# Mutating a minibinder against a bacterial thioredoxin domain-containing protein

The target, a bacterial thioredoxin domain-containing protein: MSSVLSGQTFKLTASEWLNTERPIELNEYLGKVVVIYVFQMLCPGCISHGLPLAKNIQSTFSDSGVQVIGLHSVFEHHDVMIPDALRAFIHEYRIQFPVAIDQPSEHNPIPKTMDRYQFGGTPTLLILDQHGKLRLNHFGMLSDMQVGALIGSLLEEGANAEAESQTVSTHSQDGKTVDDHNGCDEHGCKV

The starting binder, a three-helix design of 63 residues: EPYEFKSPEDAFAFLYEKTGGLIEEILRRQMRILRRHGNMELYRIDRRVLRYILRLKRRRRRR

Structure prediction before any mutation:
Amino acid sequence: MSSVLSGQTFKLTASEWLNTERPIELNEYLGKVVVIYVFQMLCPGCISHGLPLAKNIQSTFSDSGVQVIGLHSVFEHHDVMIPDALRAFIHEYRIQFPVAIDQPSEHNPIPKTMDRYQFGGTPTLLILDQHGKLRLNHFGMLSDMQVGALIGSLLEEGANAEAESQTVSTHSQDGKTVDDHNGCDEHGCKV
Amino acid sequence: EPYEFKSPEDAFAFLYEKTGGLIEEILRRQMRILRRHGNMELYRIDRRVLRYILRLKRRRRRR
Repeated sequence: MSSVLSGQTFKLTASEWLNTERPIELNEYLGKVVVIYVFQMLCPGCISHGLPLAKNIQSTFSDSGVQVIGLHSVFEHHDVMIPDALRAFIHEYRIQFPVAIDQPSEHNPIPKTMDRYQFGGTPTLLILDQHGKLRLNHFGMLSDMQVGALIGSLLEEGANAEAESQTVSTHSQDGKTVDDHNGCDEHGCKV
Repeated sequence: EPYEFKSPEDAFAFLYEKTGGLIEEILRRQMRILRRHGNMELYRIDRRVLRYILRLKRRRRRR
């Protein structure tokens, strides 16, 4: 099983945000599933697999309450993968989602967000649920079908929670008990 | 907003020089995989970037 850190609130430590009008706070995305594509622009697997996956997720789900962002977590070749080179890369590769630069550590080649969550390397795919909780932390290859199934499950969780909240509010009124029997369970109807 | 590099070619020339030419091998490996999986959009981007690199190599050899 991929590394799944259920129930943990994810914190992103960025030195800079690119491809967006202003820096982003992840709490702006509460209510959405957030997909974070962790990459390095010189990582072959990031371009041959990770970026196609991230683009497919965006094109499939962006109108369904899913937000994609990139995280450039540089842990090698620090004098090469500089922000200005990343800006040219983002433009040339037609990356059309916001990209954060993982904050470098002063005395550690591993940047701060990568160090905090122990990413296995790049590409890594992270998925946050609608409450900002980390539900997937997976280093390496993932199929579009595996990721799509997980995202679909998370979107269904959100829809069910809203339906249950509406149902509880409706059923909290004392004078409506008899009217509720259209929703009988497998064991019978409440009277 | 303007880049520090004046063109995409300048940015990828910087990457070529700083990696000791490794970016060319990376691009060729990526292109094989992308073509095999039918992702022609990214394949063509890699091919364009590789052409920047190959032009730089030709200029360096004439020196």

The site spans two stretches of the target. One runs from M41 to N56 and includes L42, P44, I47 and S48. The other runs from H77 to R94, through a loop bearing V80 and I82 and a helix bearing D84, E92 and Y93. Every structure and outcome here is a computed prediction, and no binding was measured.

Mutations are always in the binder, and the residues they contact are the target's. Each mutant is compared with the baseline, the best design so far.

## F5W/L15G/Q30Y

Problem: Binder F5, in the opening loop, rests on target D84 and A85; L15, in helix 1, on V80; and Q30, in helix 2, on P44 and I47. What does F5W/L15G/Q30Y do?

Solution: The mutant comes out far behind in the prediction, with no reliable placement on the target. Glycine may weaken helix 1, or the larger rings may crowd the interface.

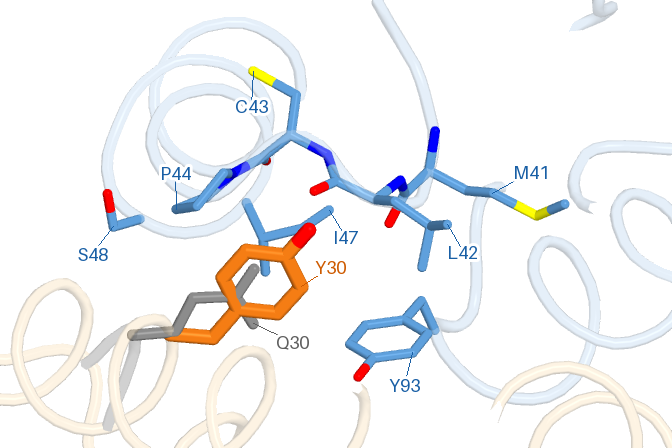
Q30Y laid onto the earlier pose near target P44, I47 and S48, with the old side chain gray, the new orange and target residues blue. Only one of the repeated predictions is pictured each time, with dashes for its possible hydrogen bonds; the text follows the consensus of the predictions, so the two can differ.

## R29F/I45F

Problem: Binder R29 lies against target P44, and I45, in helix 3, against E92 and Y93. How does R29F/I45F fare?

Solution: The predicted effect is strongly negative, and no dependable complex emerges. Rigid rings may fit poorly here, though either mutation could be responsible.

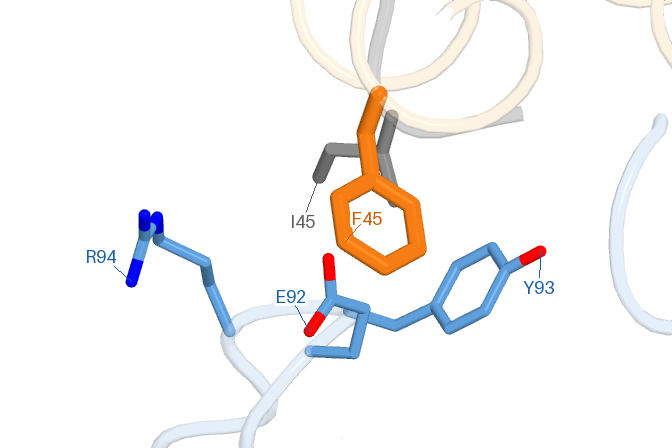
I45F laid onto the earlier pose beside target E92, Y93 and R94.

## Q30D/R63Q

Problem: Binder Q30 touches target P44 and I47, while the terminal R63 has no lasting contact. What follows from Q30D/R63Q?

Solution: The mutant is predicted to bind more tightly and becomes the baseline. D30 hydrogen-bonds to target S48, and Q63 stays unengaged. Binder F12 gains target F89, while I26 loses P44. A short carboxylate suits a serine hydroxyl, making D30 the likelier contributor, although it is not tested alone.

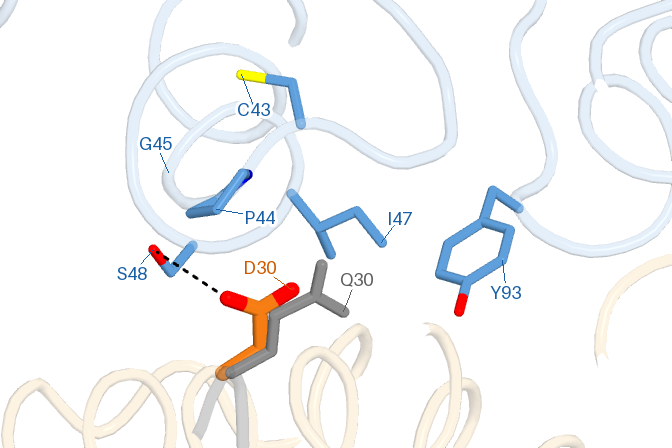
Q30D among target P44, I47 and S48.

## T19Q/Y52F

Problem: Binder T19, in helix 1, sits on target V80, and Y52, in helix 3, hydrogen-bonds to E92. Does T19Q/Y52F help or hurt?

Solution: It is expected to hurt badly. Q19 keeps V80 and adds a hydrogen bond to target H77, but F52, lacking a hydroxyl, loses E92. Binder V49 also leaves Y93. These losses may outweigh the new bond.

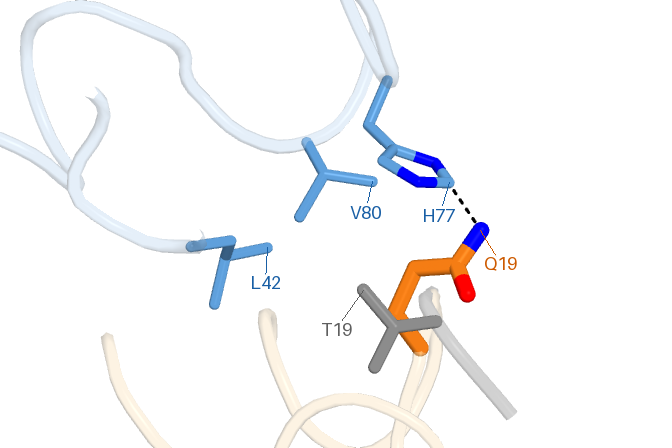
T19Q with target L42, H77 and V80.

## K18R/V49I

Problem: Binder K18, in helix 1, contacts target V80, and V49, in helix 3, contacts E92 and Y93. Where does K18R/V49I land?

Solution: It comes out about level in the prediction, so the baseline stays. R18 keeps V80, and I49 keeps only Y93. Binder P8 gains E92, while F12 loses F89 and Y93, and Y52 loses its hydrogen bond. The contacts do not explain why those losses cost so little.

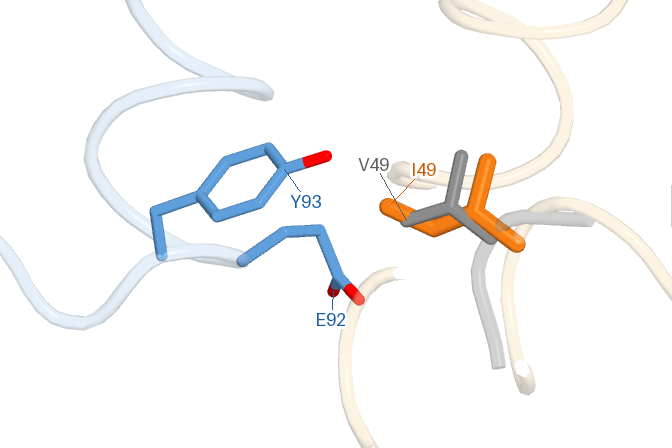
V49I beside target E92 and Y93.

## E4Q/F5V/V49L

Problem: Binder E4 grazes target D84, F5 covers D84 and A85, and V49 meets E92 and Y93. What about E4Q/F5V/V49L?

Solution: This mutant is predicted to bind far more weakly. Q4 and L49 keep the old partners, but V5 no longer reaches A85, and binder F12 loses F89 and Y93. Reduced nonpolar coverage of the target helix is a plausible cause.

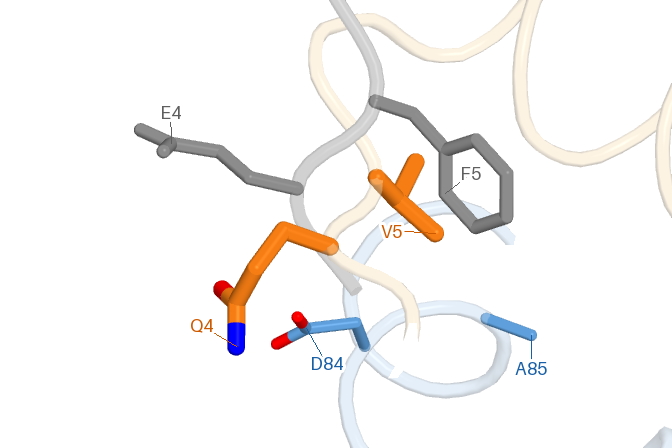
F5V and E4Q near target D84 and A85, with the old binder laid onto the new pose.

## D46H/R48N

Problem: In helix 3, binder D46 hydrogen-bonds to target Y93, and R48 forms a salt bridge with E92 while lying near the like-charged R94. What does D46H/R48N bring?

Solution: The predicted effect is large and negative. H46 rests on I47 and Y93 without the hydrogen bond, and N48 has no stable partner. Relief from repulsion by target R94 apparently cannot repay the lost polar links.

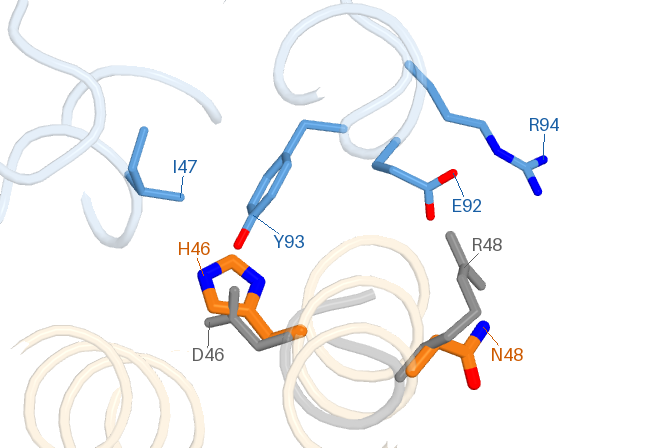
D46H and R48N with target I47, E92, Y93 and R94.

## I26L/D30S

Problem: In helix 2, binder I26 touches target L42, and D30 hydrogen-bonds to S48. How does I26L/D30S compare?

Solution: It falls far behind in the prediction. L26 adds contact with P44, but S30 lies against I47 and makes no bond to S48. That loss supports a role for aspartate, without clearing leucine of blame.

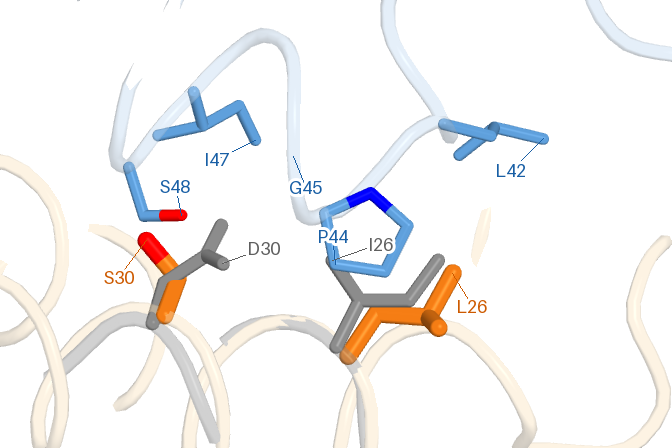
D30S and I26L with target L42, P44, I47 and S48.

## T19W/I26W

Problem: Binder T19 leans on target V80, and I26 on L42. What happens with T19W/I26W?

Solution: The pair is expected to hurt severely, and the binder's position becomes uncertain. Tryptophan may be too bulky at one or both positions.

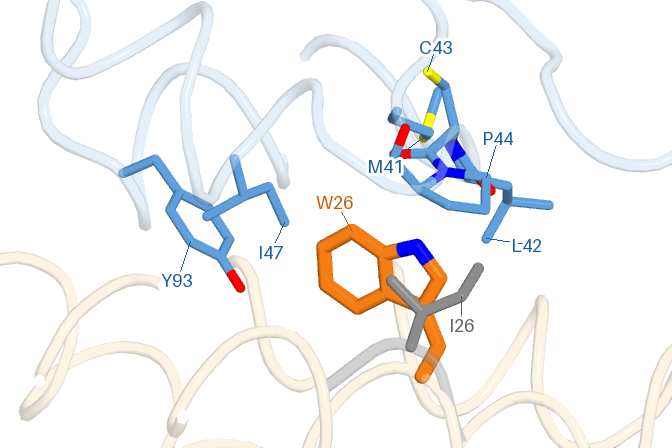
I26W laid onto the earlier pose near target M41, L42 and P44.

## K18E/N39Y

Problem: Binder K18 contacts target V80, and N39, in the loop before helix 3, brushes P52. Which way does K18E/N39Y go?

Solution: The prediction puts it far behind, with no trustworthy binding arrangement. E18 may be repelled by nearby target D79, or tyrosine may be too large for the loop.

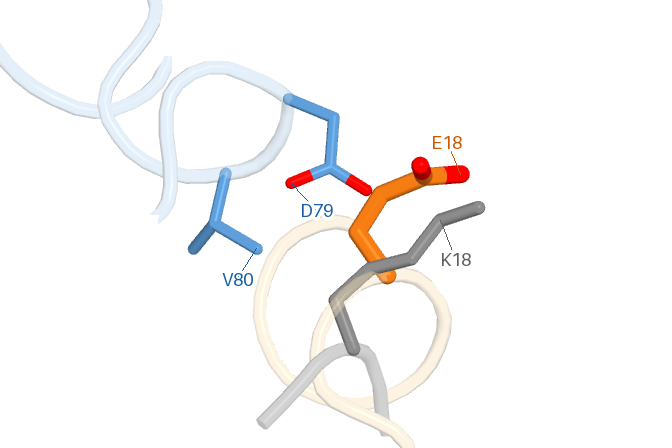
K18E near target D79 and V80.

## T19I/I26Y/N39F

Problem: Binder T19 meets target V80, I26 meets L42, and N39 lightly touches P52. What is the effect of T19I/I26Y/N39F?

Solution: The predicted effect is again strongly negative, and the complex cannot be modelled with confidence. All three side chains grow, so crowding is possible, but no culprit can be singled out.

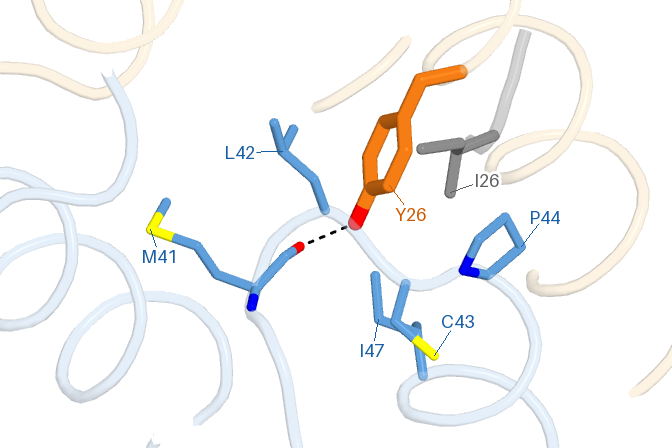
I26Y near target M41, L42 and P44.

## Y3K/N39H

Problem: Binder Y3, in the opening loop, rests on target I82, and N39 just reaches P52. How does Y3K/N39H perform?

Solution: It comes out ahead in the prediction and is the new baseline. K3 keeps I82 and adds a backbone hydrogen bond to D84, while H39 settles against P52. Histidine, smaller than tyrosine or phenylalanine, may fit the proline better, but either mutation could supply the gain.

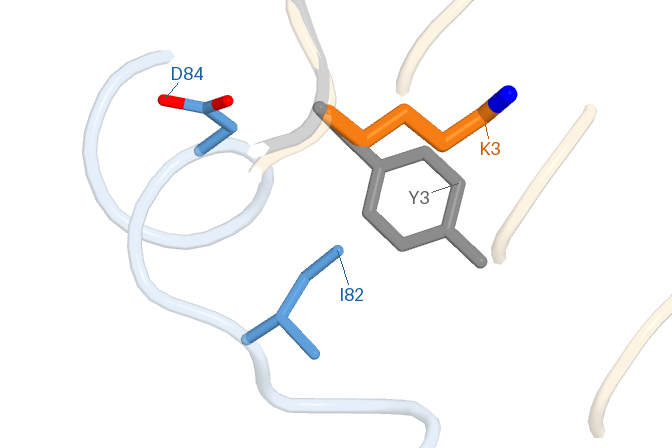
Y3K beside target I82 and D84.

## I45K/R48Y

Problem: Binder I45 now touches target E92, Y93 and R94. R48 binds E92 through both a salt bridge and a hydrogen bond to its backbone. What does I45K/R48Y do?

Solution: It is expected to hurt greatly, leaving no credible bound position. Tyrosine cannot form the salt bridge, and lysine may bring unwelcome positive charge toward target R94.

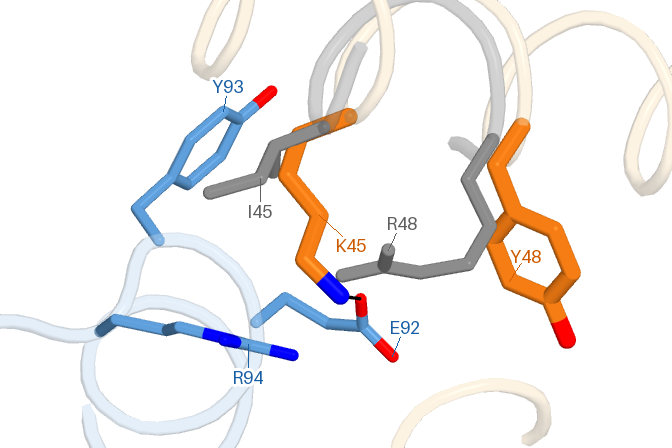
I45K and R48Y with target E92, Y93 and R94.

## R48A/V49I

Problem: Binder R48 grips target E92, and V49 lies on E92 and Y93. What comes of R48A/V49I?

Solution: The mutant is predicted to bind more weakly. A48 makes no lasting contact, I49 keeps only Y93, and binder K3 loses I82 and D84. Since V49I appeared earlier in a level mutant, removing arginine is the likelier cause.

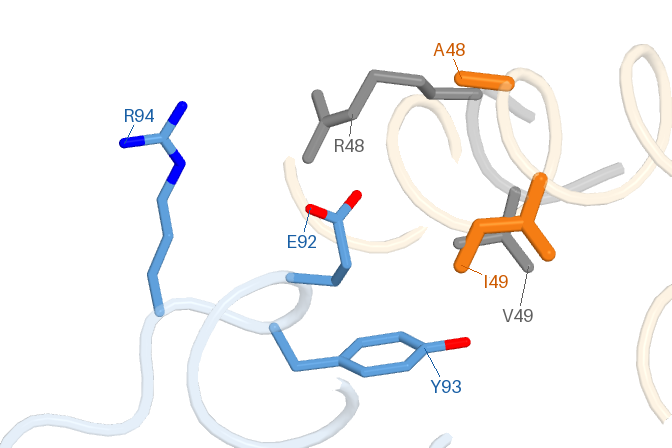
V49I and R48A with target E92, Y93 and R94.

## F12Q/L34P/R48K

Problem: Binder F12, in helix 1, contacts target F89, E92 and Y93; L34, in helix 2, contacts I47 and S48; and R48 pairs with E92. Where does F12Q/L34P/R48K stand?

Solution: It comes out far behind in the prediction, its placement unresolved. Glutamine removes an aromatic surface, proline can break a helix, and lysine keeps the charge but offers fewer hydrogen-bonding options. Any of these could matter.

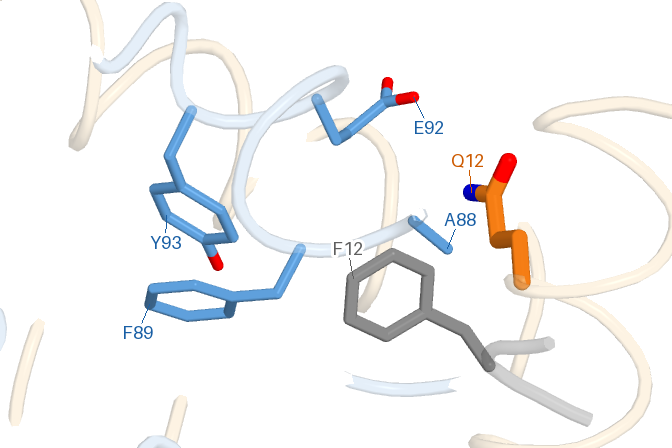
F12Q laid onto the earlier pose near target F89, E92 and Y93.

## L15M/I26Q/V49I

Problem: Binder L15 touches target M41 and V80, I26 touches L42, and V49 touches E92 and Y93. What does L15M/I26Q/V49I yield?

Solution: The predicted effect is positive, and all three mutations enter the baseline. M15 keeps its partners and also reaches A85. Q26 keeps L42 and hydrogen-bonds to the backbone of target M41, while I49 again holds only Y93. Methionine's flexible reach and glutamine's amide are plausible contributors, though neither is isolated.

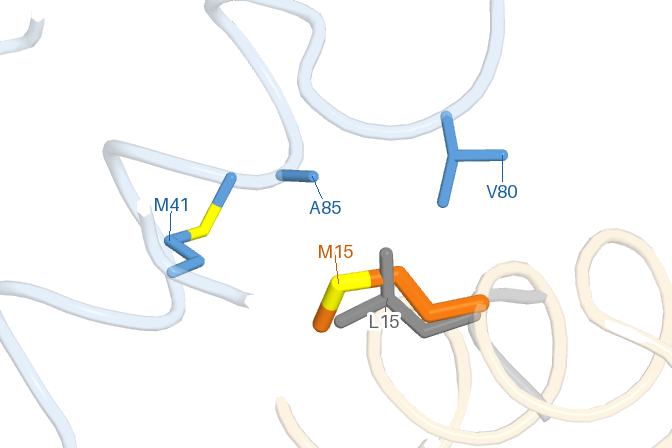
L15M among target M41, V80 and A85.

## F14W/K18P

Problem: In helix 1, binder F14 covers target V80 and I82, while K18 touches V80 and now forms a salt bridge with D79. How does F14W/K18P fare?

Solution: It is predicted to bind much more weakly. W14 keeps both partners, and P18 keeps V80 but loses the salt bridge. Binder E9 nears the like-charged target E92, and the hydrogen bonds from E4 to D84 and Y52 to E92 vanish. Proline may be distorting helix 1.

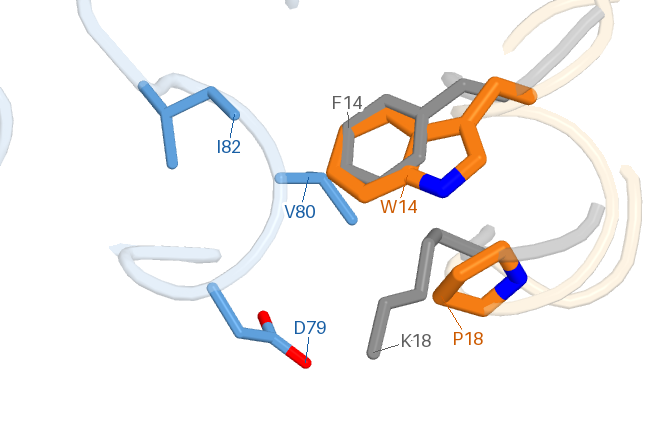
F14W and K18P with target D79, V80 and I82.

## I45L/D46N

Problem: Binder I45 rests on target E92 and Y93, and D46 hydrogen-bonds to Y93. What changes with I45L/D46N?

Solution: The predicted effect is roughly neutral, and the baseline stands. L45 contacts Y93 and R94, and N46 preserves the hydrogen bond. That bond may matter more than the charge at position 46.

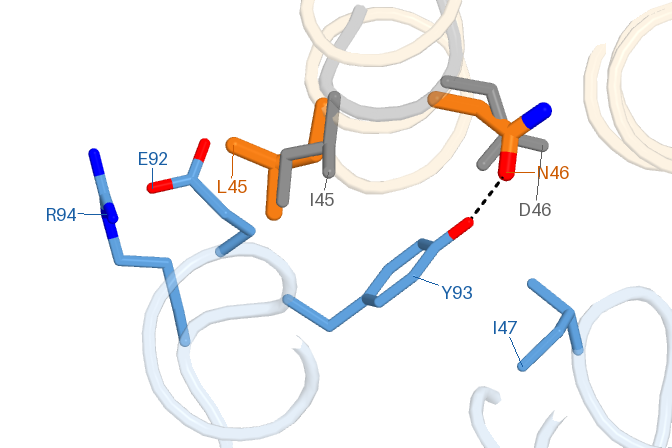
I45L and D46N with target I47, E92, Y93 and R94.

## What this target wants from a binder

The best design carries Y3K/L15M/I26Q/Q30D/N39H/V49I/R63Q and comes out far ahead of the start in the prediction, with a confidently modelled interface.

Its sequence: EPKEFKSPEDAFAFMYEKTGGLIEEQLRRDMRILRRHGHMELYRIDRRILRYILRLKRRRRRQ

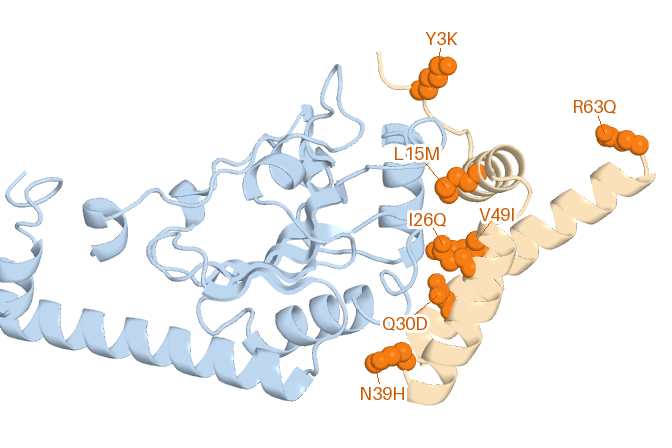
The final complex, with the target pale blue, the binder pale orange and side chains that differ from the start as orange spheres.

Since mutations always came in groups, each preference is an inference. Around target E92 and Y93, the predictions favor arginine at binder position 48, tyrosine at 52, a small hydrogen-bonding side chain (aspartate or asparagine) at 46, and aliphatic side chains at 45 and 49. Every mutant replacing R48 comes out behind.

Along target V80, I82, A85 and F89, they favor nonpolar cover from binder F5, F12, F14 and M15, with a positive residue at 18 near D79. The binder backbone at positions 3 and 4 hydrogen-bonds to target D84.

On the other stretch, they favor binder Q26 bonding to the target's M41 backbone, D30 beside S48, and H39 against P52. D30 still touches S48 in the final model, though its earlier hydrogen bond is not evident.

The predictions argue against large aromatics at binder positions 19, 26, 30, 39 and 45, glycine or proline within the helices, and mutations that remove the polar links to target E92 and Y93.